The target is heat shock protein HslJ from Hymenobacter, or possibly one domain of it, and the binder is a 115-residue nanobody.

Target sequence: MEPVPAPVYLLDQRWVLVEIEGQAPSQQPGSSATDLLLNAVGSNNTGQAACNRYGGSYLLNSGTSQLSFSTQFATYATCANQNLETHYFQLLPQVTRYAISNRRLALYDADHPQPILVFKAAE

Starting nanobody: QVQLQESGGGLVQAGGSLRLSCAVSGIPVSRIDMYWYRQAPGKQRELVAIIPKNQATAYADSAKGRFTISRDNTKNTVYLQMDNLKPEDTAVYYCNAEVGYRDYWGQGTQVTVSS

Here is the predicted structure of the unmutated complex.
């Protein structure tokens, strides 16, 4: 019998976006997959959005599911998938909590029972 | 193996300038995303500047207009030019490389800005 997959943890794990408000992220030529990395050292986050590299900080209450993000700063490129990037950057500061299961990271706002962003663990 | 070494820190009066260097070995800087962070005493490490492999740069609000991140592919080195320095810029500055899944950090260089 094969063992279950090793658990993944929130920090120091690259997460790749697979759902935004319940739908798959749009794909366009010349755009990148959206990802998120939360650095354990320094409480900073980085990533690639559809058009731009971005970063900011996060606040995590240890022992809870509470997680929030600062306003993010990003490079100034444009690309065909700008609408996805704009949507992602509007949602990220609204996150208030997270859950991890089945190697997926779900991020939630304060108002909705469904996650607003869902990521899978990158390999 | 990837290694990062910061240099160029020191003591400078407010209003002055410093250029920090991050020498990289083991991988061309043209192929990786590079970052500068800083950590003041008693504070969390904060991201200051981004230079991705595609060369568009980004800056935290505290650095915008005063700091410039750049890359010299010939010397395999990333720089942080810091102008109009303020006592609030006093910190240990770290360069950081993201290569695939892995983060690499330098040992840091101290910048002290006197009033």
């Amino acid at each position: 019998m094969e063992p279950v997959p090793a658990p993944v943890y929130l920090l120091d794990q690259r997460w790749v976006l697979v759902e935004i408000e319940g739908q798959a992220p749009s794909q366009q030529p010349g755009s990148s997959a959206t990802d998120l990395l939360l650095n354990a050292v320094g409480s900073n986050n980085t990533g690639q959005a559809a058009c731009n590299r971005y970063g900011g900080s996060y606040l995590l209450n240890s022992g809870t599911s509470q997680l929030s993000f600062s306003t993010q700063f990003a490079t100034y490129a444009t690309c065909a998938n700008q609408n996805l990037e704009t949507h992602y950057f509007q949602l990220l500061p609204q996150v208030t909590r997270y859950a991890i299961s089945n190697r997926r990271l779900a991020l939630y706002d304060a108002d909705h029972p469904q996650p607003i962003l869902v990521f899978k663990a990158a390999e | 193996q990837v290694q990062l070494q910061e240099s160029g820190g020191g003591l400078v009066q407010a209003g002055g300038s410093l250029r920090l260097s991050c020498a990289v070995s083991g991988i061309p800087v043209s192929r990786i995303d590079m970052y500068w962070y800083r950590q003041a005493p008693g504070k969390q490490r904060e991201l200051v500047a981004i230079i991705p492999k595609n060369q568009a740069t980004a800056y935290a609000d505290s650095a915008k207009g005063r700091f410039t991140i750049s890359r010299d592919n010939t010397k395999n080195t990333v720089y942080l030019q810091m102008d109009n320095l303020k006592p609030e810029d006093t910190a240990v500055y770290y360069c950081n490389a993201e290569v695939g899944y892995r983060d690499y950090w330098g040992q840091g260089t101290q910048v002290t800005v006197s009033s």

The site spans strands, which carry target L37, T46 and R53, and loops, which carry target R14, N39 and the stretch from F73 to A77. Residues are numbered sequentially along each chain, with no antibody scheme. Every structure and binding outcome here is computed rather than measured. Each mutant makes one or more swaps in the best nanobody so far, called the reference, and is compared with it.

A56→N, in CDR2, moves predicted binding upward, and the mutant becomes the reference. The starting nanobody cannot be placed reliably, whereas N56 now rests against target T75 and Y76 and hydrogen bonds to the Y76 backbone. Its amide plausibly supplies an anchor that alanine's methyl group cannot.

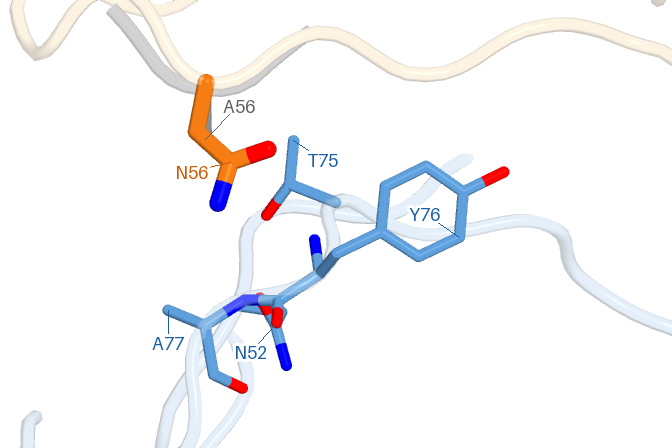
A56→N beside target T75, Y76 and A77, with the old side chain gray, the new one orange and target residues blue. These views use one predicted model apiece and draw its polar contacts as dashes; the discussion ignores those that don't recur across predictions.

Y101→R, in CDR3, is predicted to preserve affinity, so the reference stays. Tyrosine lies against target R14, A122 and E123, while arginine keeps only the hydrogen bond to the E123 backbone. The ring's packing therefore seems dispensable.

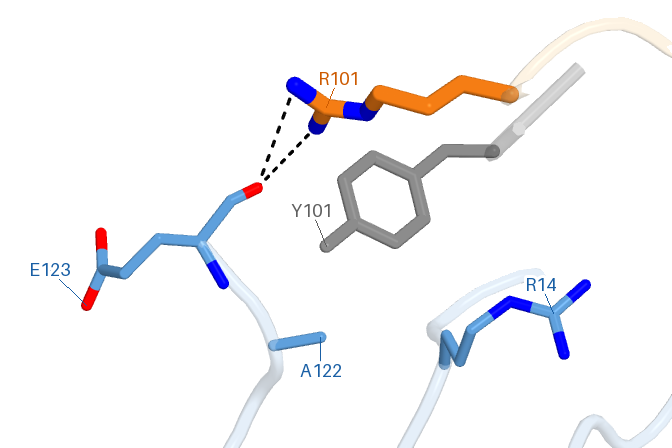
Y101→R with target R14, A122 and E123.

The computed affinity of A58→Y, in CDR2, comes out far behind the reference. Alanine fits against target F73, A74 and T75, but with tyrosine the nanobody has no dependable placement. There is probably too little room for a ring.

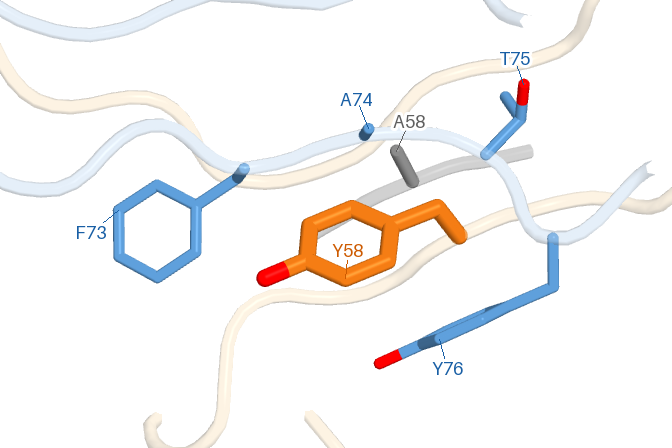
A58→Y with target F73 through Y76.

It would seem that Y35→T in CDR1, A58→Y in CDR2 and G100→D in CDR3 together leave predicted affinity far lower. In the reference, Y35 contacts target T46 and hydrogen bonds to R53, while G100 grazes target R14. The mutant cannot be placed reliably. Since A58→Y does that alone, we learn little about the other two swaps.

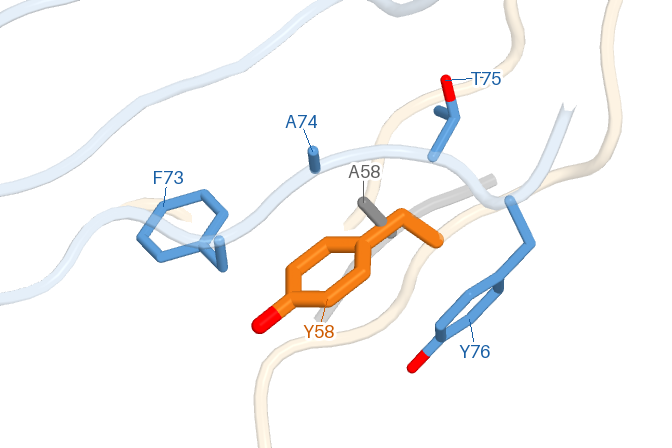
A58→Y from the triple mutant, with target F73 through Y76.

D103→Q, in CDR3, sends predicted binding sharply upward and is carried forward. Aspartate hardly reaches target N39, whereas glutamine hydrogen bonds to it and leans on target L37. The longer, neutral side chain appears to deliver its amide to a partner while offering more nonpolar surface to the leucine.

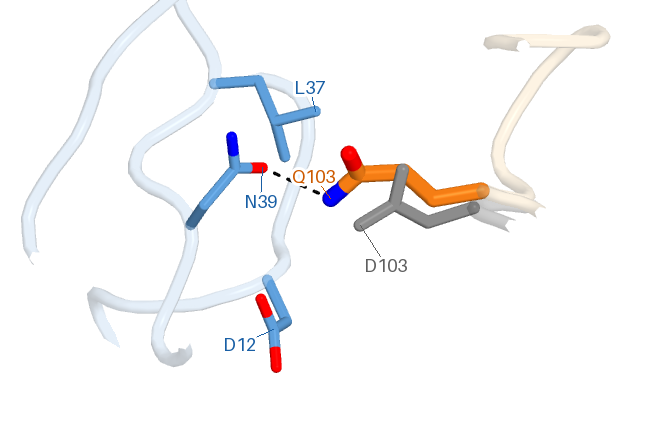
D103→Q with target D12, L37 and N39.

E98→W, in CDR3, is predicted to lower affinity greatly. Glutamate forms a salt bridge with target R53 and a hydrogen bond to target T46, and with tryptophan no convincing complex emerges. Lost charge and added bulk could both be responsible.

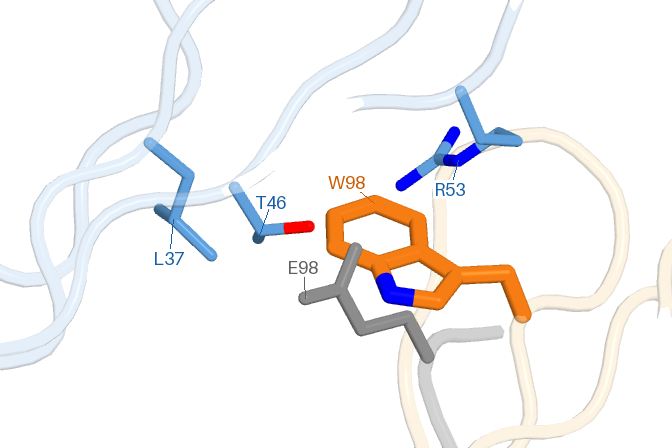
E98→W with target L37, T46 and R53.

The CDR2 mutant combining P52→F, N56→Y and A58→D falls far behind in modelled affinity. In the reference, P52 meets target R53 and T75, N56 meets target Y76, and A58 sits against target F73 through T75. The mutant's position is uncertain. Crowding is plausible, since all three side chains grow, but no single swap can be blamed.

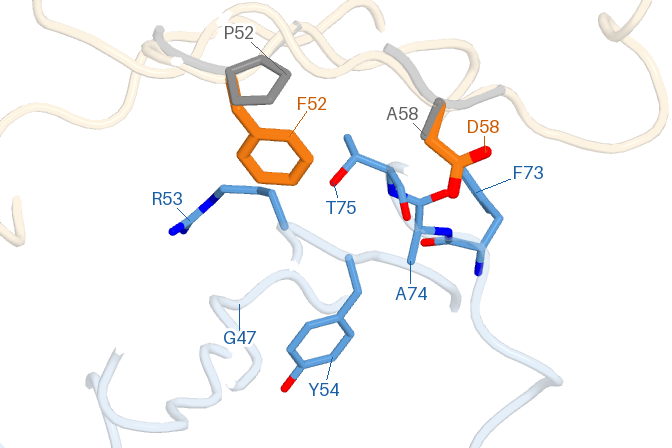
P52→F and A58→D laid onto the earlier design's pose, with target R53, Y54 and F73 through T75.

Y35→L appears to leave predicted affinity where it was, and is not kept. Leucine gives up the hydrogen bond to target R53 and only brushes target T46, suggesting that neither of tyrosine's interactions is essential.

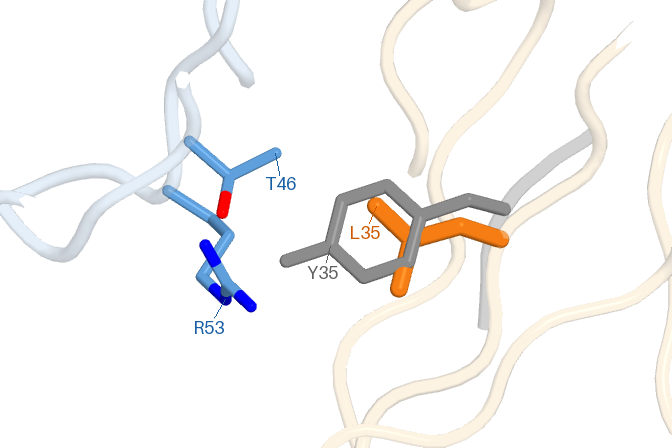
Y35→L with target T46 and R53.

For T57→I, in CDR2, predicted binding goes steeply downward. Both side chains only skim target T75 and Y76, so the contacts do not explain the loss.

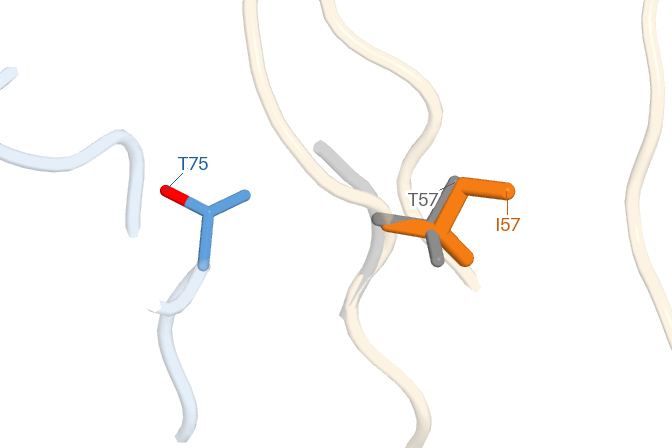
T57→I with target T75.

I50→Y, also in CDR2, is modelled as strongly affinity-lowering. Isoleucine nestles against target R53, Y54 and F73, whereas the mutant finds no trustworthy pose. A compact hydrophobic group seems to suit a space that the longer, rigid tyrosine overfills.

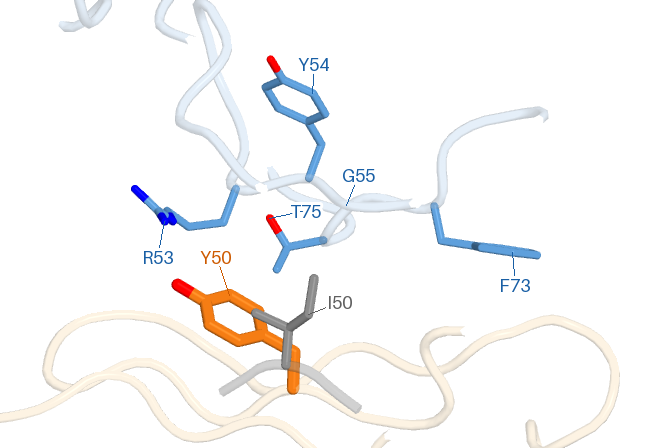
I50→Y with target R53, Y54, G55, F73 and T75.

Set against the reference, D33→W in CDR1 comes out far behind in predicted affinity. Aspartate lies against target R53 and forms a salt bridge with it, but with tryptophan the complex is no longer well defined. The large indole may fit poorly, though this mutant alone cannot separate size from charge.

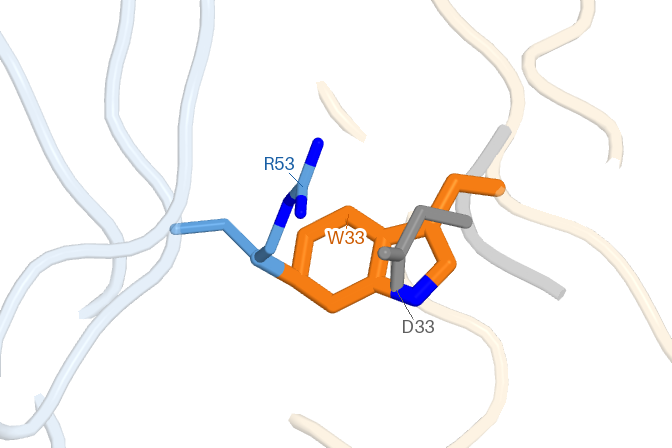
D33→W with target R53.

Y59→K, in CDR2, leaves expected affinity much lower. Tyrosine makes only glancing contact with target F73, as lysine does with F73 and Y76, but the interface shifts around it. Binder I50 gains contact with target T75, and binder D61 meets target F73 and hydrogen bonds to Y76. Meanwhile, hydrogen bonds from binder Y37 to target N39 and from the binder L47 backbone to target N44 disappear, as does the packing of binder A58 against target F73. The losses apparently outweigh the gains.

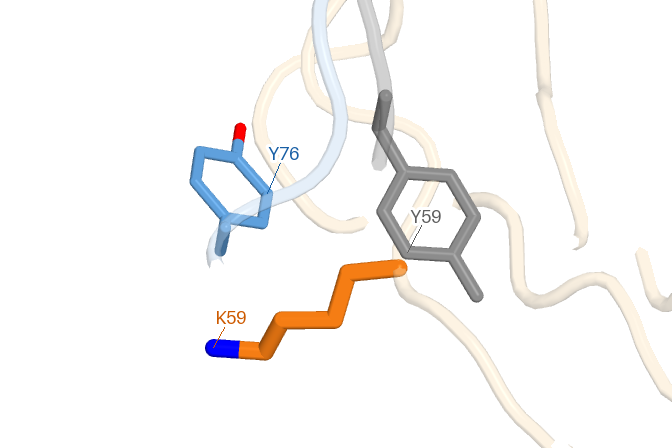
Y59→K with target Y76, the old binder laid onto the new pose.

T57→R moves predicted binding downward. Threonine lightly touches target T75 and Y76, and arginine only T75, a difference too small to explain the result. With isoleucine also disfavored, threonine may help shape CDR2 itself.

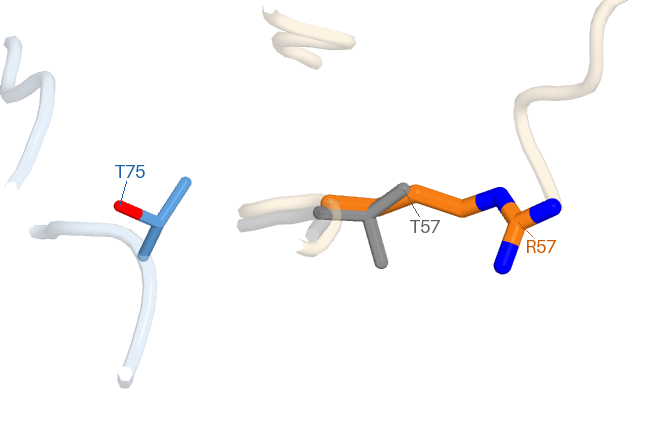
T57→R with target T75.

P52→D is predicted to enhance affinity greatly and joins the reference. Proline sits against target R53 and T75, while aspartate scarcely reaches either. Elsewhere, binder Y35 gains packing against target R53, and binder Q44 gains a hydrogen bond to target S43. A negative charge near the arginine or a freer backbone may improve the overall fit, although D52 shows no salt bridge.

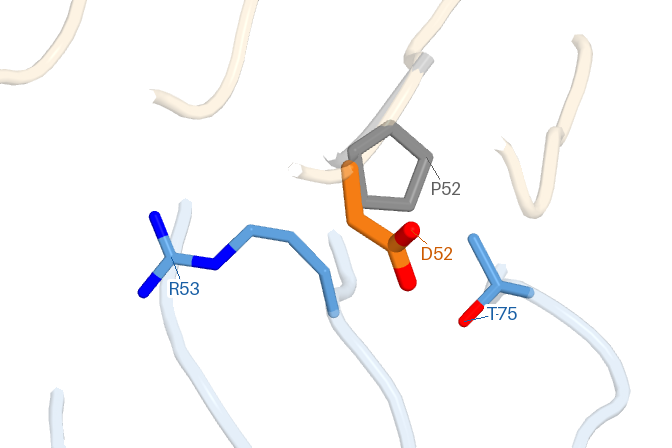
P52→D with target R53 and T75.

A58→G comes out even in computed affinity, so alanine stays. Contact with target F73 through T75 loosens, and binder Y37, Q44 and R45 lose interactions with target N39, G42 and V41, respectively. In apparent compensation, binder I50 reaches target T75, and the backbones of binder T57 and target Y76 form a hydrogen bond.

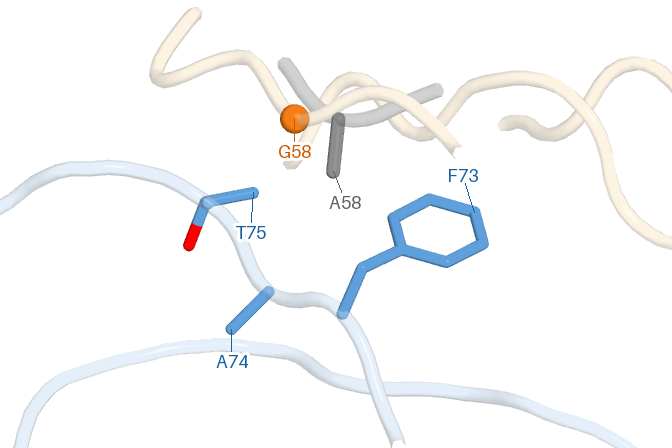
A58→G with target F73, A74 and T75.

Together, the CDR3 swaps E98→D, V99→D and Y101→V leave predicted affinity higher, and all are kept. In the reference, E98 now forms salt bridges with both target R14 and R53, and D98 retains these while losing the hydrogen bond to target T46. Position 99 has no consistent target contact before or after. V101 merely grazes target R14, giving up tyrosine's packing there and on A122 and E123. The binder G100 backbone gains a hydrogen bond to target R14, while binder Q44 and R45 lose packing against target G42 and V41. The new bond may help, but no one swap can take the credit.

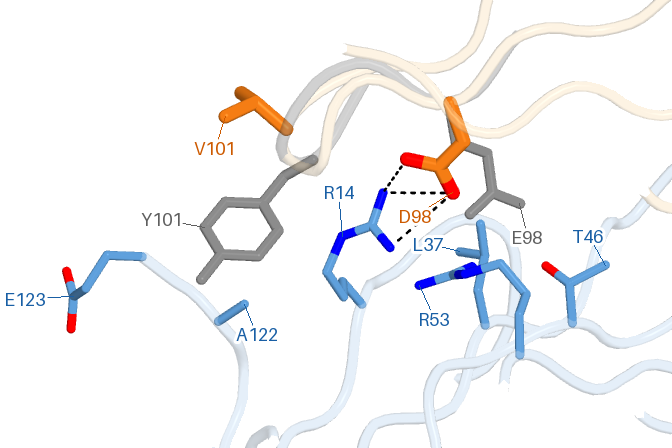
E98→D and Y101→V with target R14, T46, R53, A122 and E123.

N56→Y moves predicted binding in neither direction, and the reference stands. Asparagine at this stage rests on target T75, and tyrosine extends the contact to Y76 and A77 without evident benefit. This tolerance hints that P52→F or A58→D caused the earlier CDR2 triple mutant's loss, although the background has since changed.

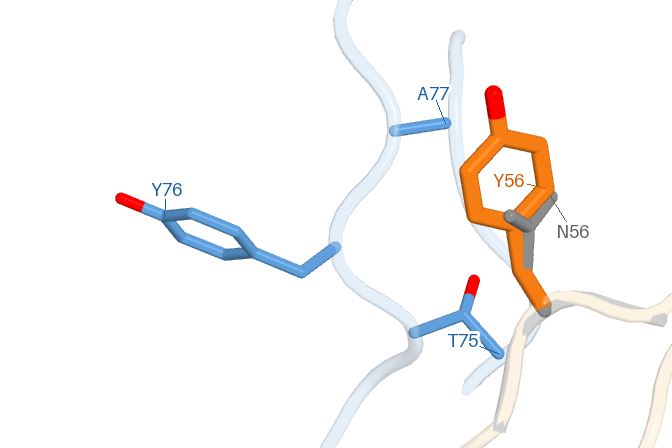
N56→Y with target T75, Y76 and A77.

D33→Y is modelled as affinity-preserving and is not adopted. Tyrosine loses the salt bridge but still lies against target R53 and adds a hydrogen bond to target Q48, while binder R45 regains target V41. Charge here thus seems replaceable, which points to size or shape as tryptophan's problem.

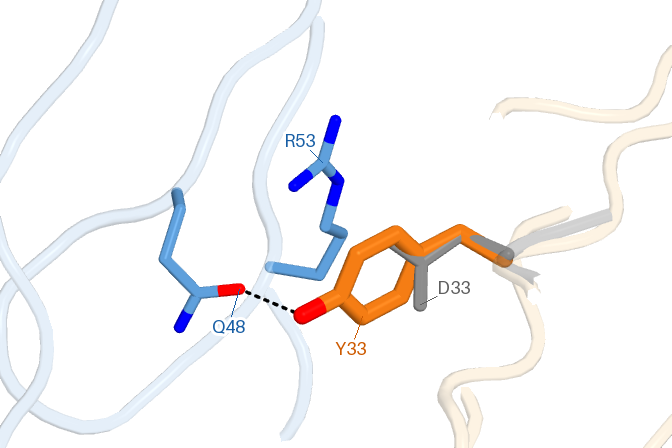
D33→Y with target Q48 and R53.

Y59→R comes out level with the reference in predicted affinity, so tyrosine remains. Each only brushes target F73. Because arginine is tolerated, albeit in a later background, positive charge alone is an unlikely explanation for the lysine result.

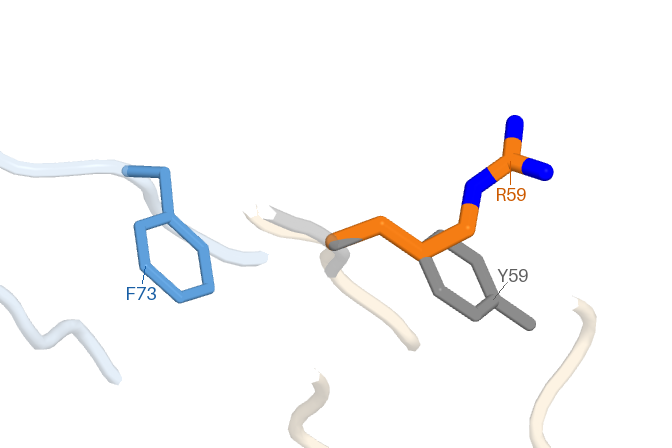
Y59→R with target F73.

The best design carries P52→D, A56→N, E98→D, V99→D, Y101→V and D103→Q. It is predicted to bind far better than the starting nanobody, with a confidently modelled interface.

Its sequence is: QVQLQESGGGLVQAGGSLRLSCAVSGIPVSRIDMYWYRQAPGKQRELVAIIDKNQNTAYADSAKGRFTISRDNTKNTVYLQMDNLKPEDTAVYYCNADDGVRQYWGQGTQVTVSS

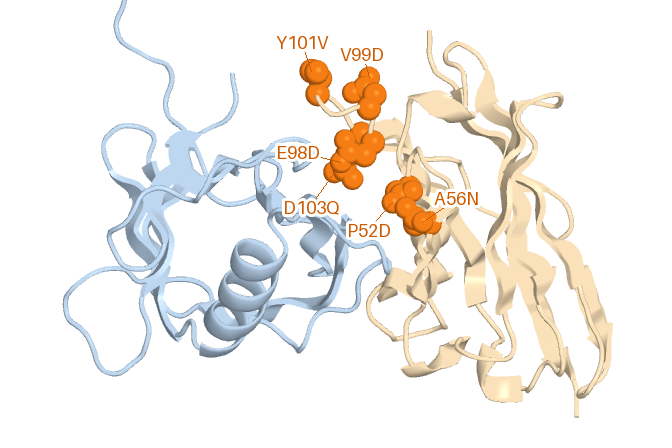
The whole final complex, with the target pale blue, the binder pale orange and side chains that differ from the start as orange spheres.

The predictions favor a binder that meets target R14 and R53 with acidic side chains. Binder position 98 bridges both as aspartate or glutamate, D33 pairs with R53, and aspartate is preferred to proline nearby at 52. The binder G100 backbone adds a hydrogen bond to target R14. At target L37 and N39 the preference is for neutral glutamine at 103, alongside framework Y37. Around target F73 through T75, the models favor close packing from binder L47, I50 and A60, a small residue at 58, and asparagine or tyrosine at 56.

There is predicted latitude in the binder for tyrosine at 33, leucine at 35 and arginine at 59 or 101. The swaps to avoid, by the same predictions, are tryptophan at 33 or 98, tyrosine at 50 or 58, lysine at 59, and isoleucine or arginine in place of T57, which seems to matter despite its slight contact with the target.